Interviewer: The target is the Holliday junction resolvase RecU from Clostridia.

Target sequence: MLSVYANRGCALEDLVEAVFEANPNSKVFRQNNRWVPLRSGKGGAFPSRGAPVDFVGCIEGVPVAIECKETSSPRLPLTESRFPEKEKVALVEFERAGGRSFIVAAFWRENALAVFKLETFLRALEHKKSVKYDDADAVISLDFALELPVRIAALTRKRRGRREKTKKRC

Starting binder: DERLEQAGRNLDKASRLLDKIAERLERSGSSSGVDGAHFNVAKSLLERAADLLKGISSEEFDPEYEKAYEYFKKVKKRYKELKKKE

The predicted pose of the binder on its target:
């Protein structure tokens, strides 16, 4: 069985799924991004349209949503085609509901796995045309990709990020 | 046994990563940095499966254990075969 199931663009998702399987303090579910056979009798398939986020689950008791991006370039372009509005809306709504949302980006040439908190990533979308791996909140060597769940867990404890100090009110 | 089930899931994921490496190697004829990451995680999953199975092997004999151990050997052999082609 060949062409119907061929999908060459999921290297990071496959990696992330395997990494979380190896971690006993986390469970994530890959949002079925499999091709859906065409019902009208054409021998093709199309990607599922109802899955705007790649993974949802729990890491150390915290609900998380994870979107995967990858690049063979030193920079990840922040274009509309790479970051559709519906993905951004889904990640924002997940945080509004009390969860934590992350973008995990593989920079294959840099051997780096970069973890962006949603707030860091949204700021980059507003102010930049691309990001490098060191713009992220955490960077993991791909040689140590198994550290990903622990590194995300650490970022959940810093949910609100750094704020300017506010003066106490009397 | 939860250890047997977890070992099986580790082996399933390792096997999937190895399948993806084989597909990319067949298409391109050479490995890439993506393959390196997949090899490293597959190796770690195999090592964790081995540790889980070792913890069980000191207990009463179980046909499901033997099945899992044979599966482990199959996936490990495949890892070694693909690693040689890298």
């Amino acid at each position: 069985m060949l062409s119907v199931y061929a999908n060459r663009g999921c290297a990071l998702e496959d990696l992330v799924e395997a990494v979380f399987e190896a971690n006993p303090n986390s469970k994530v579910f890959r949002q079925n991004n499999r091709w859906v056979p065409l019902r009208s009798g054409k021998g093709g398939a199309f990607p599922s349209r109802g899955a705007p986020v790649d993974f949802v689950g729990c890491i150390e008791g915290v609900p998380v949503a994870i979107e995967c991006k990858e690049t063979s370039s030193p920079r990840l372009p922040l274009t509309e085609s790479r970051f559709p509005e519906k993905e951004k809306v889904a990640l924002v709504e997940f945080e509004r509901a009390g969860g934590r949302s992350f973008i995990v980006a593989a920079f294959w040439r840099e051997n780096a796995l970069a973890v962006f908190k949603l707030e860091t990533f949204l700021r980059a979308l507003e102010h930049k045309k691309s990001v490098k791996y060191d713009d992220a909140d955490a960077v993991i060597s791909l040689d140590f990709a198994l550290e990903l769940p622990v590194r995300i867990a650490a970022l959940t404890r810093k949910r609100r990020g750094r704020r300017e100090k506010t003066k106490k009110r009397c | 046994d939860e250890r047997l089930e977890q070992a099986g899931r580790n082996l399933d994921k390792a096997s999937r990563l190895l399948d993806k490496i084989a597909e990319r190697l067949e298409r391109s004829g050479s490995s890439s940095g993506v393959d390196g990451a997949h090899f490293n995680v597959a190796k770690s999953l195999l090592e964790r499966a081995a540790d889980l199975l070792k913890g069980i092997s000191s207990e009463e004999f179980d046909p499901e254990y033997e099945k899992a151990y044979e599966y482990f050997k199959k996936v490990k052999k495949r890892y070694k075969e693909l690693k040689k082609k890298e």

Designer: All structures and binding outcomes here are computed predictions, and none has been measured.

Interviewer: The first step makes G33Y, G36R and V41N in the binder's second helix. Neither glycine has a steady contact, while V41 rests against target L15 and V19. What happens?

Designer: The variant is expected to be a far weaker binder. It has no reliable pose, so contacts cannot identify the substitution responsible.

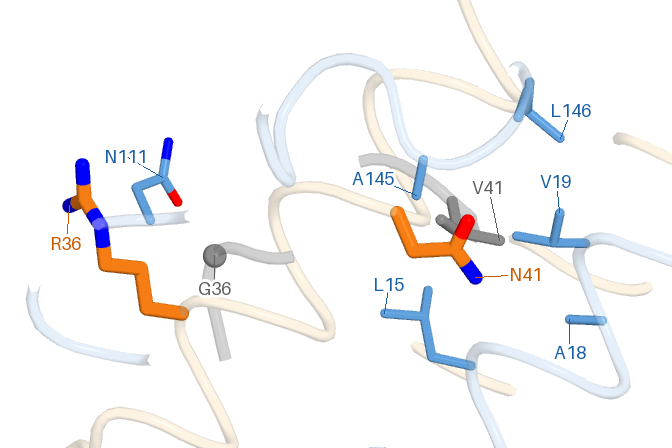
Binder V41N and G36R near target L15, V19 and N111, with old side chains gray, new ones orange and target residues blue. These views use one predicted model apiece and draw its polar contacts as dashes; the text counts only contacts that most of the models share.

Interviewer: Again from the start, what about N10Y, V34I and A37T? Binder N10, in the first helix, grazes target E21 and A22; V34 meets target W108, and A37 meets target L15 and L142.

Designer: They are predicted to impair binding severely, leaving the placement uncertain. All three add bulk, so crowding is possible.

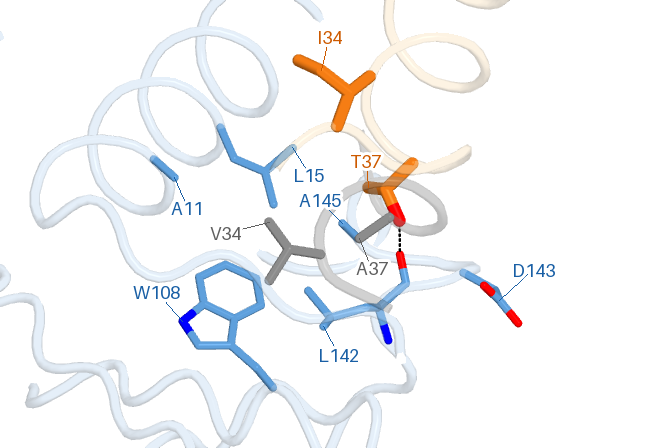
Binder A37T and V34I near target L15, W108 and L142.

Interviewer: Next come Q6N, V41N and L45M. Binder Q6 hydrogen-bonds to target E21, including its backbone, V41 touches target L15 and V19, and L45 touches target A22.

Designer: This set underperforms badly in silico, with no dependable pose. The shorter asparagine at 6 might not reach its partner, but the effects are inseparable.

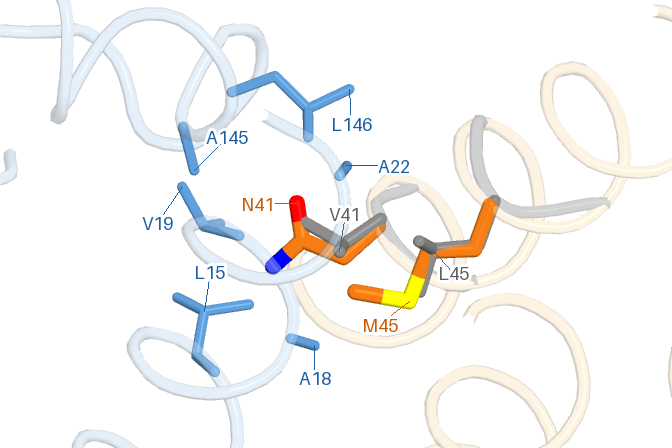
Binder V41N and L45M, overlaid on the earlier pose, near target L15, V19 and A22.

Interviewer: And V41N with K13A and H38F? Binder K13 lies along target E17, A18 and E21, salt-bridging to E17. H38 contacts target A11 and L15 and hydrogen-bonds to the A11 backbone.

Designer: That is expected to enhance affinity greatly, and it becomes the parent. The pose shifts: A13 touches only target A18, and F38 covers target A11, D14 and L15. N41 contacts target L15 and A145 and hydrogen-bonds to the backbone of L142, A145 and L146, while binder Q6 moves to target A22 and P24. An amide can satisfy exposed backbone groups as valine cannot, but V41N was also in two losing sets, so context probably matters.

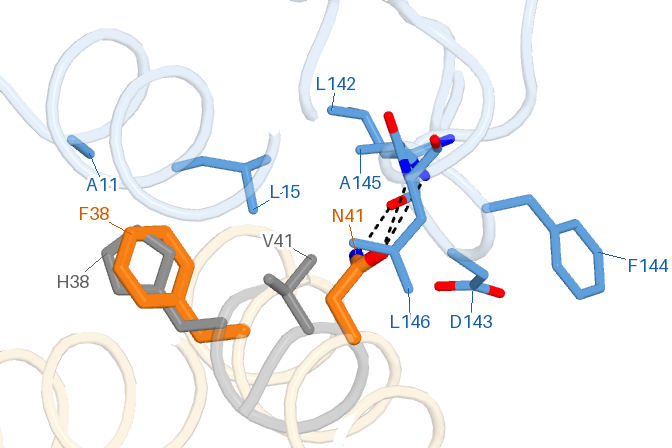
Binder V41N and H38F near target A11, L15, L142, A145 and L146.

Interviewer: On this parent, how do A13L, R16W and N41R fare? Binder A13 touches target A18, R16 salt-bridges to target E21, and N41 holds those backbone bonds.

Designer: They give a much poorer predicted binder that finds no convincing placement. Losing the salt bridge or the amide's bonds could each contribute.

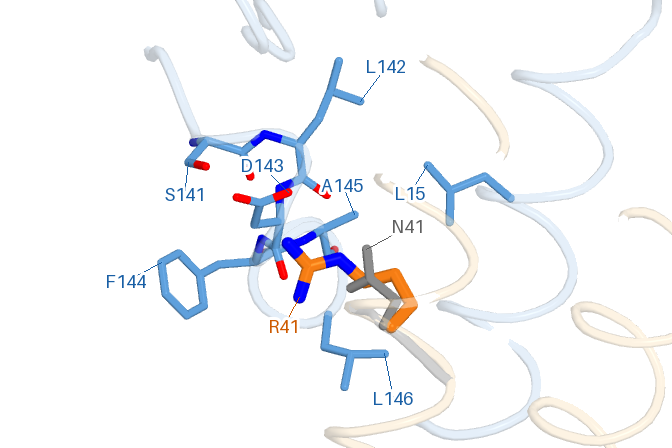
Binder N41R, overlaid on the earlier pose, near target L15, L142, A145 and L146.

Interviewer: What if N41H alone replaces that backbone-bonding asparagine?

Designer: Predicted binding drops sharply, and the pose becomes unreliable. Histidine can hydrogen-bond too, but its ring probably has the wrong size and geometry here.

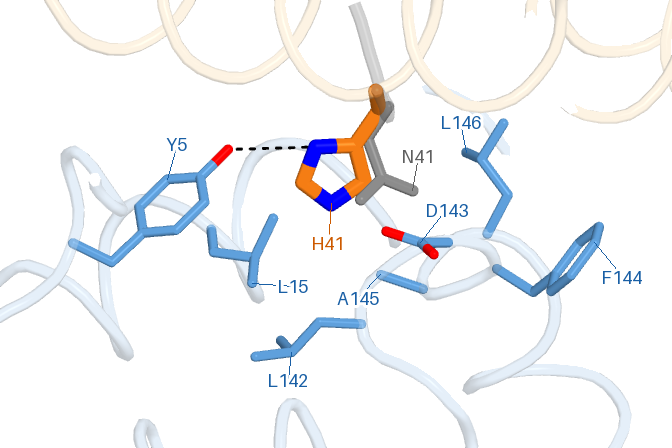
Binder N41H near target L15, L142, A145 and L146.

Interviewer: Take N41V, K43R and R48L. Besides N41, that changes binder K43, with no steady partner, and R48, which leans on target L146.

Designer: The combination is expected to reduce affinity. V41 keeps only target L15, R43 remains unengaged, and L48 just brushes target L146. The missing backbone bonds are a likely cause.

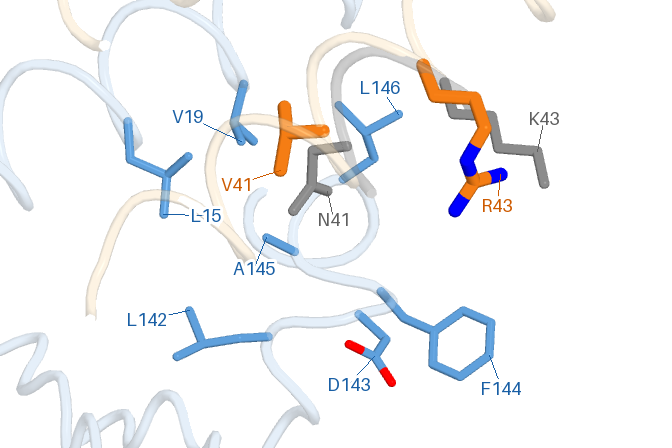
Binder N41V and K43R near target L15, L142, A145 and L146.

Interviewer: Suppose R48L comes with D12N and V34I instead. Binder D12 sits near the like-charged target E21, and V34 touches target W108.

Designer: Predicted binding is about level, so the parent stays. N12 removes the charge pairing, I34 adds target A11, and L48 mostly lets go of target L146. Either these effects are small or they cancel.

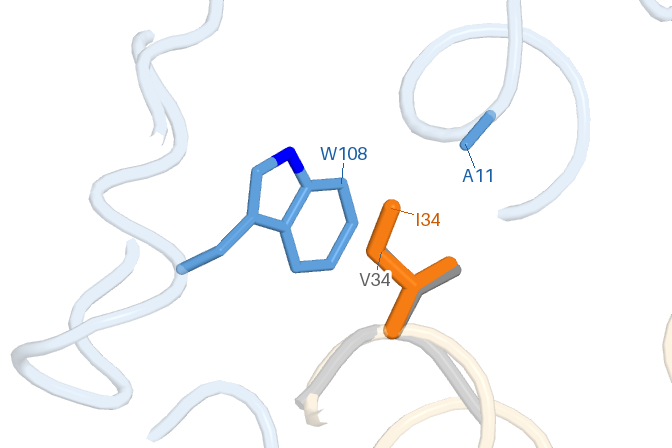
Binder V34I near target A11 and W108.

Interviewer: Binder L17, in the first helix, nestles against target L15 and A18. What does L17R do?

Designer: It is predicted to impair binding heavily, and no trustworthy pose emerges. A long, charged side chain probably suits this nonpolar patch poorly.

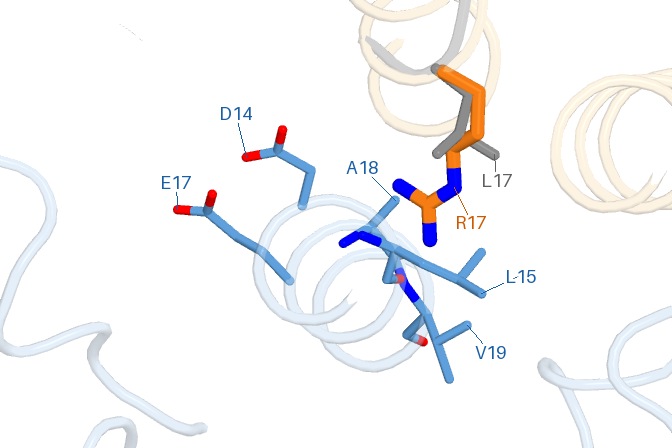
Binder L17R, overlaid on the earlier pose, near target D14, L15 and A18.

Interviewer: How about G33Y by itself? In the parent, that glycine only skims target W108.

Designer: It outperforms the parent in silico and is carried forward. Y33 lies against target W108 and R109, plausibly because an aromatic ring offers a broad face to both tryptophan and arginine. So the tyrosine it shares with the first step is not harmful in every setting.

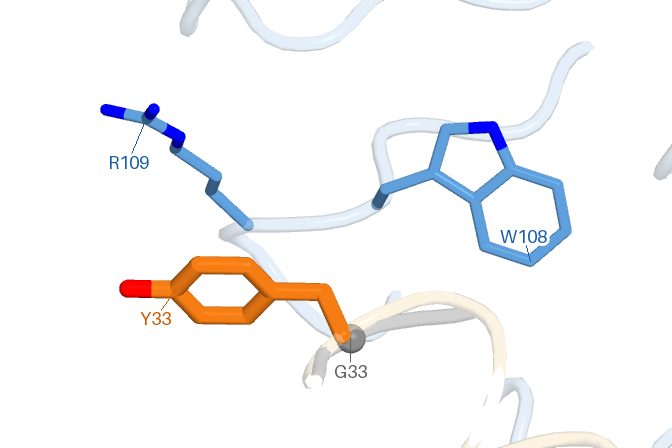
Binder G33Y near target W108 and R109.

Interviewer: Then R24V, G29N and Y33D. Binder R24 brushes target A11, G29 sits in a loop without steady contacts, and Y33 covers target W108 and R109.

Designer: A much weaker binder is expected. The pose shifts, V24 grazes target D14, and neither N29 nor D33 finds a lasting partner. Aspartate gains no salt bridge to target R109, and losing the ring probably contributes.

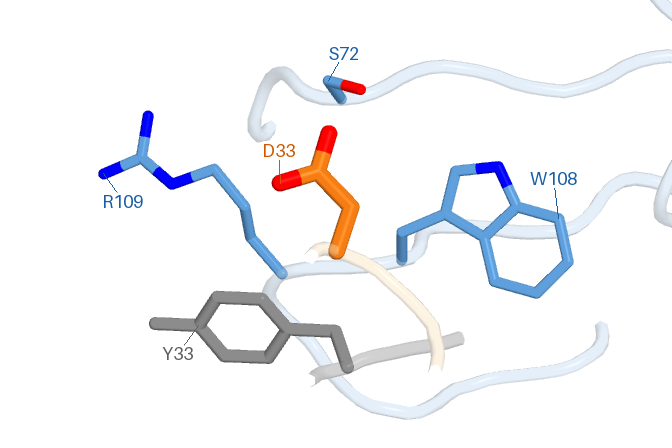
Binder Y33D near target S72, W108 and R109.

Interviewer: What follows from A13R, Y33G and N41V, replacing the binder's contact with target A18, its tyrosine ring and its backbone-bonding amide?

Designer: The design underperforms by a wide margin in silico. In a shifted pose, R13 salt-bridges to target E21, G33 holds nothing, and V41 meets target A18, V19 and L146. The new bridge apparently cannot offset the losses.

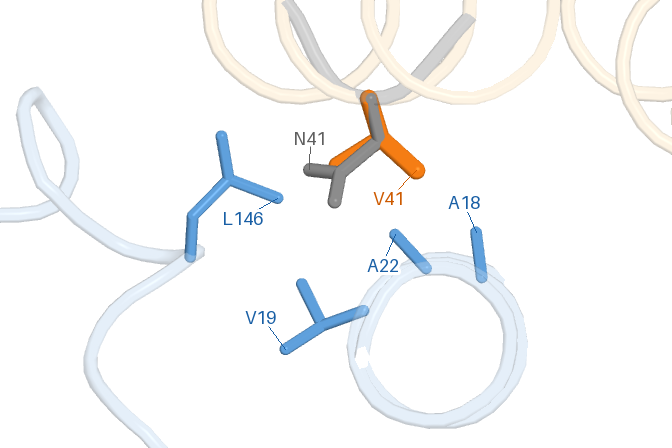
Binder N41V, with the old binder overlaid on the new pose, near target A18, V19 and L146.

Interviewer: And N41V alone, where asparagine bonds to the backbone of target L142, A145 and L146?

Designer: That makes a poorer predicted binder. V41 retains only target L15, and binder N40 loses its packing with target D143. Valine is similar in size, so this isolated substitution suggests the amide's hydrogen bonds matter.

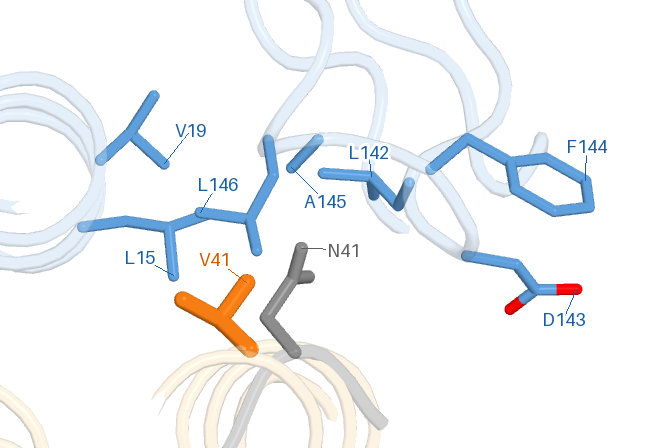
Binder N41V near target L15, L142, A145 and L146.

Interviewer: Consider D12N, Y33Q and N41K. Binder D12 is near target E21, Y33 meets target W108 and R109, and N41 has its backbone bonds.

Designer: Affinity is expected to fall steeply, with no credible placement. Both the ring and the asparagine at 41 are gone, so neither can be blamed alone.

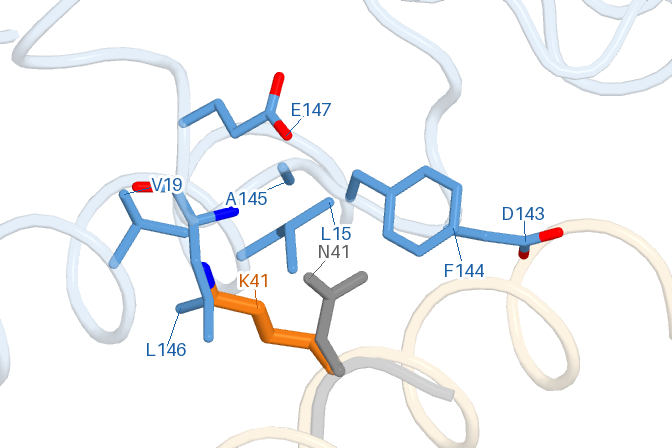
Binder N41K, overlaid on the earlier pose, near target L15, A145 and L146.

Interviewer: Binder A37 touches target L142. Does A37S change anything?

Designer: Predicted binding hardly moves, and alanine stays. Serine keeps the contact and adds a hydrogen bond to the target L142 backbone, perhaps just repaying the cost of taking its hydroxyl out of water.

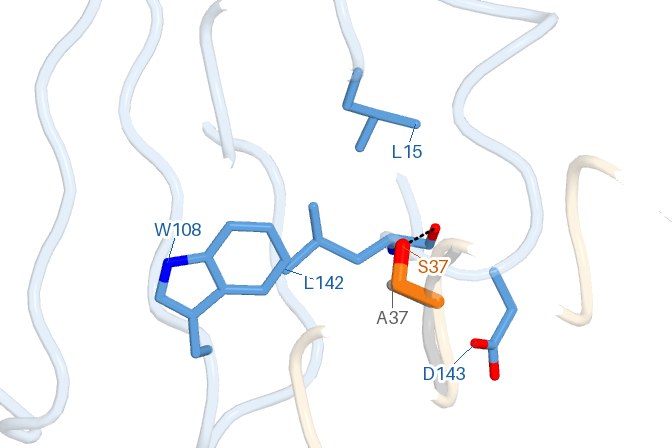
Binder A37S near target L15, W108 and L142.

Interviewer: What about K20R, where the binder's lysine lies against target D14?

Designer: It performs about equally in silico and is not kept. Arginine preserves both the charge and that contact, which may explain the tie.

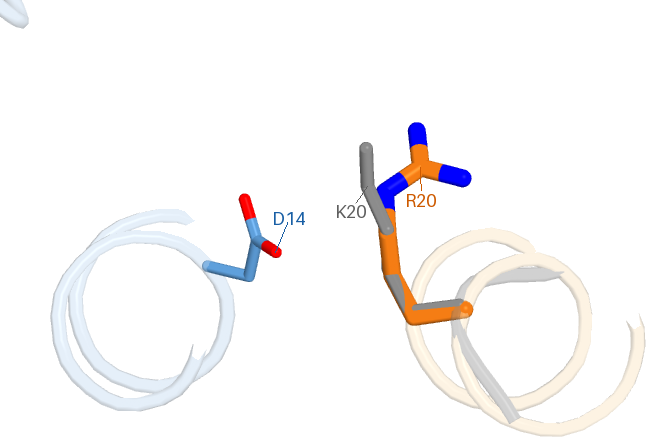
Binder K20R beside target D14.

Interviewer: Now K20R joins L17F and F38R. Binder L17 contacts target L15 and A18, and F38 covers target A11, D14 and L15.

Designer: Together they are predicted to impair binding substantially. The pose shifts: F17 keeps leucine's partners and R20 salt-bridges to target D14, but R38 scarcely reaches target A11, and binder N41 loses its packing with target L15 and A145. Removing the ring at 38 is a plausible cause, though F17 may contribute.

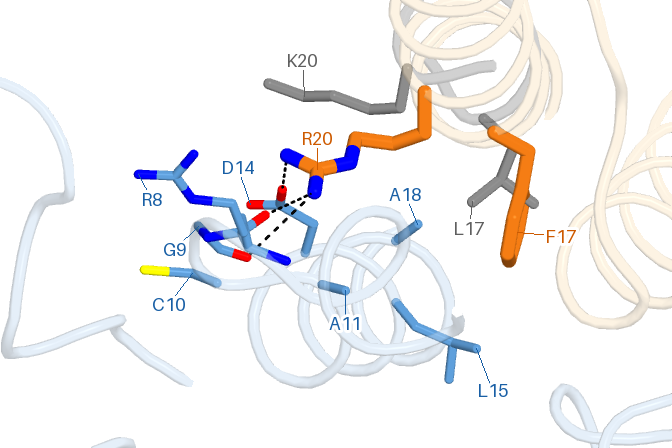
Binder L17F and K20R near target D14, L15 and A18.

Interviewer: Which design comes out best overall?

Designer: The one carrying K13A, G33Y, H38F and V41N, a far better predicted binder than the start, with a confidently modelled interface.

Its sequence: DERLEQAGRNLDAASRLLDKIAERLERSGSSSYVDGAFFNNAKSLLERAADLLKGISSEEFDPEYEKAYEYFKKVKKRYKELKKKE

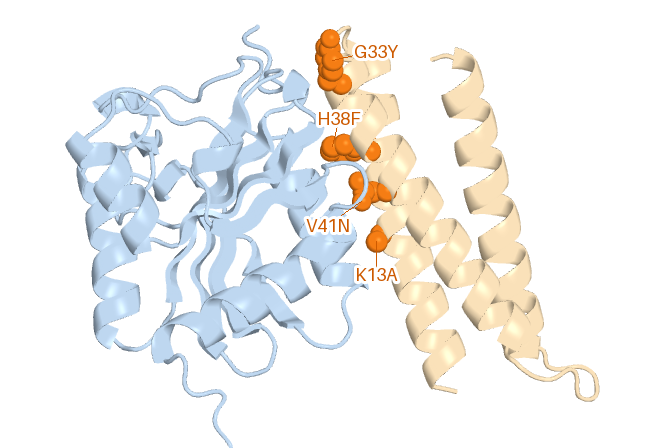
The final complex, with the target pale blue, the binder pale orange and side chains that differ from the start as orange spheres.

Interviewer: What does this target want from a binder?

Designer: The predictions favor asparagine at binder position 41, bonding to the backbone of target L142, A145 and L146, and tyrosine at 33 against target W108 and R109. They also favor nonpolar cover around target A11, L15 and A18 from binder L17, F38 and A13, although the last two were never tested singly. Binder Q6 and R16 supply polar contacts at target A22 and E21.

Position 37 accepts alanine or serine, and 20 accepts lysine or arginine. The models argue against arginine at 17, against valine or larger side chains at 41, and against giving up the rings at 33 and 38. An extra salt bridge or hydrogen bond does not by itself ensure better predicted binding.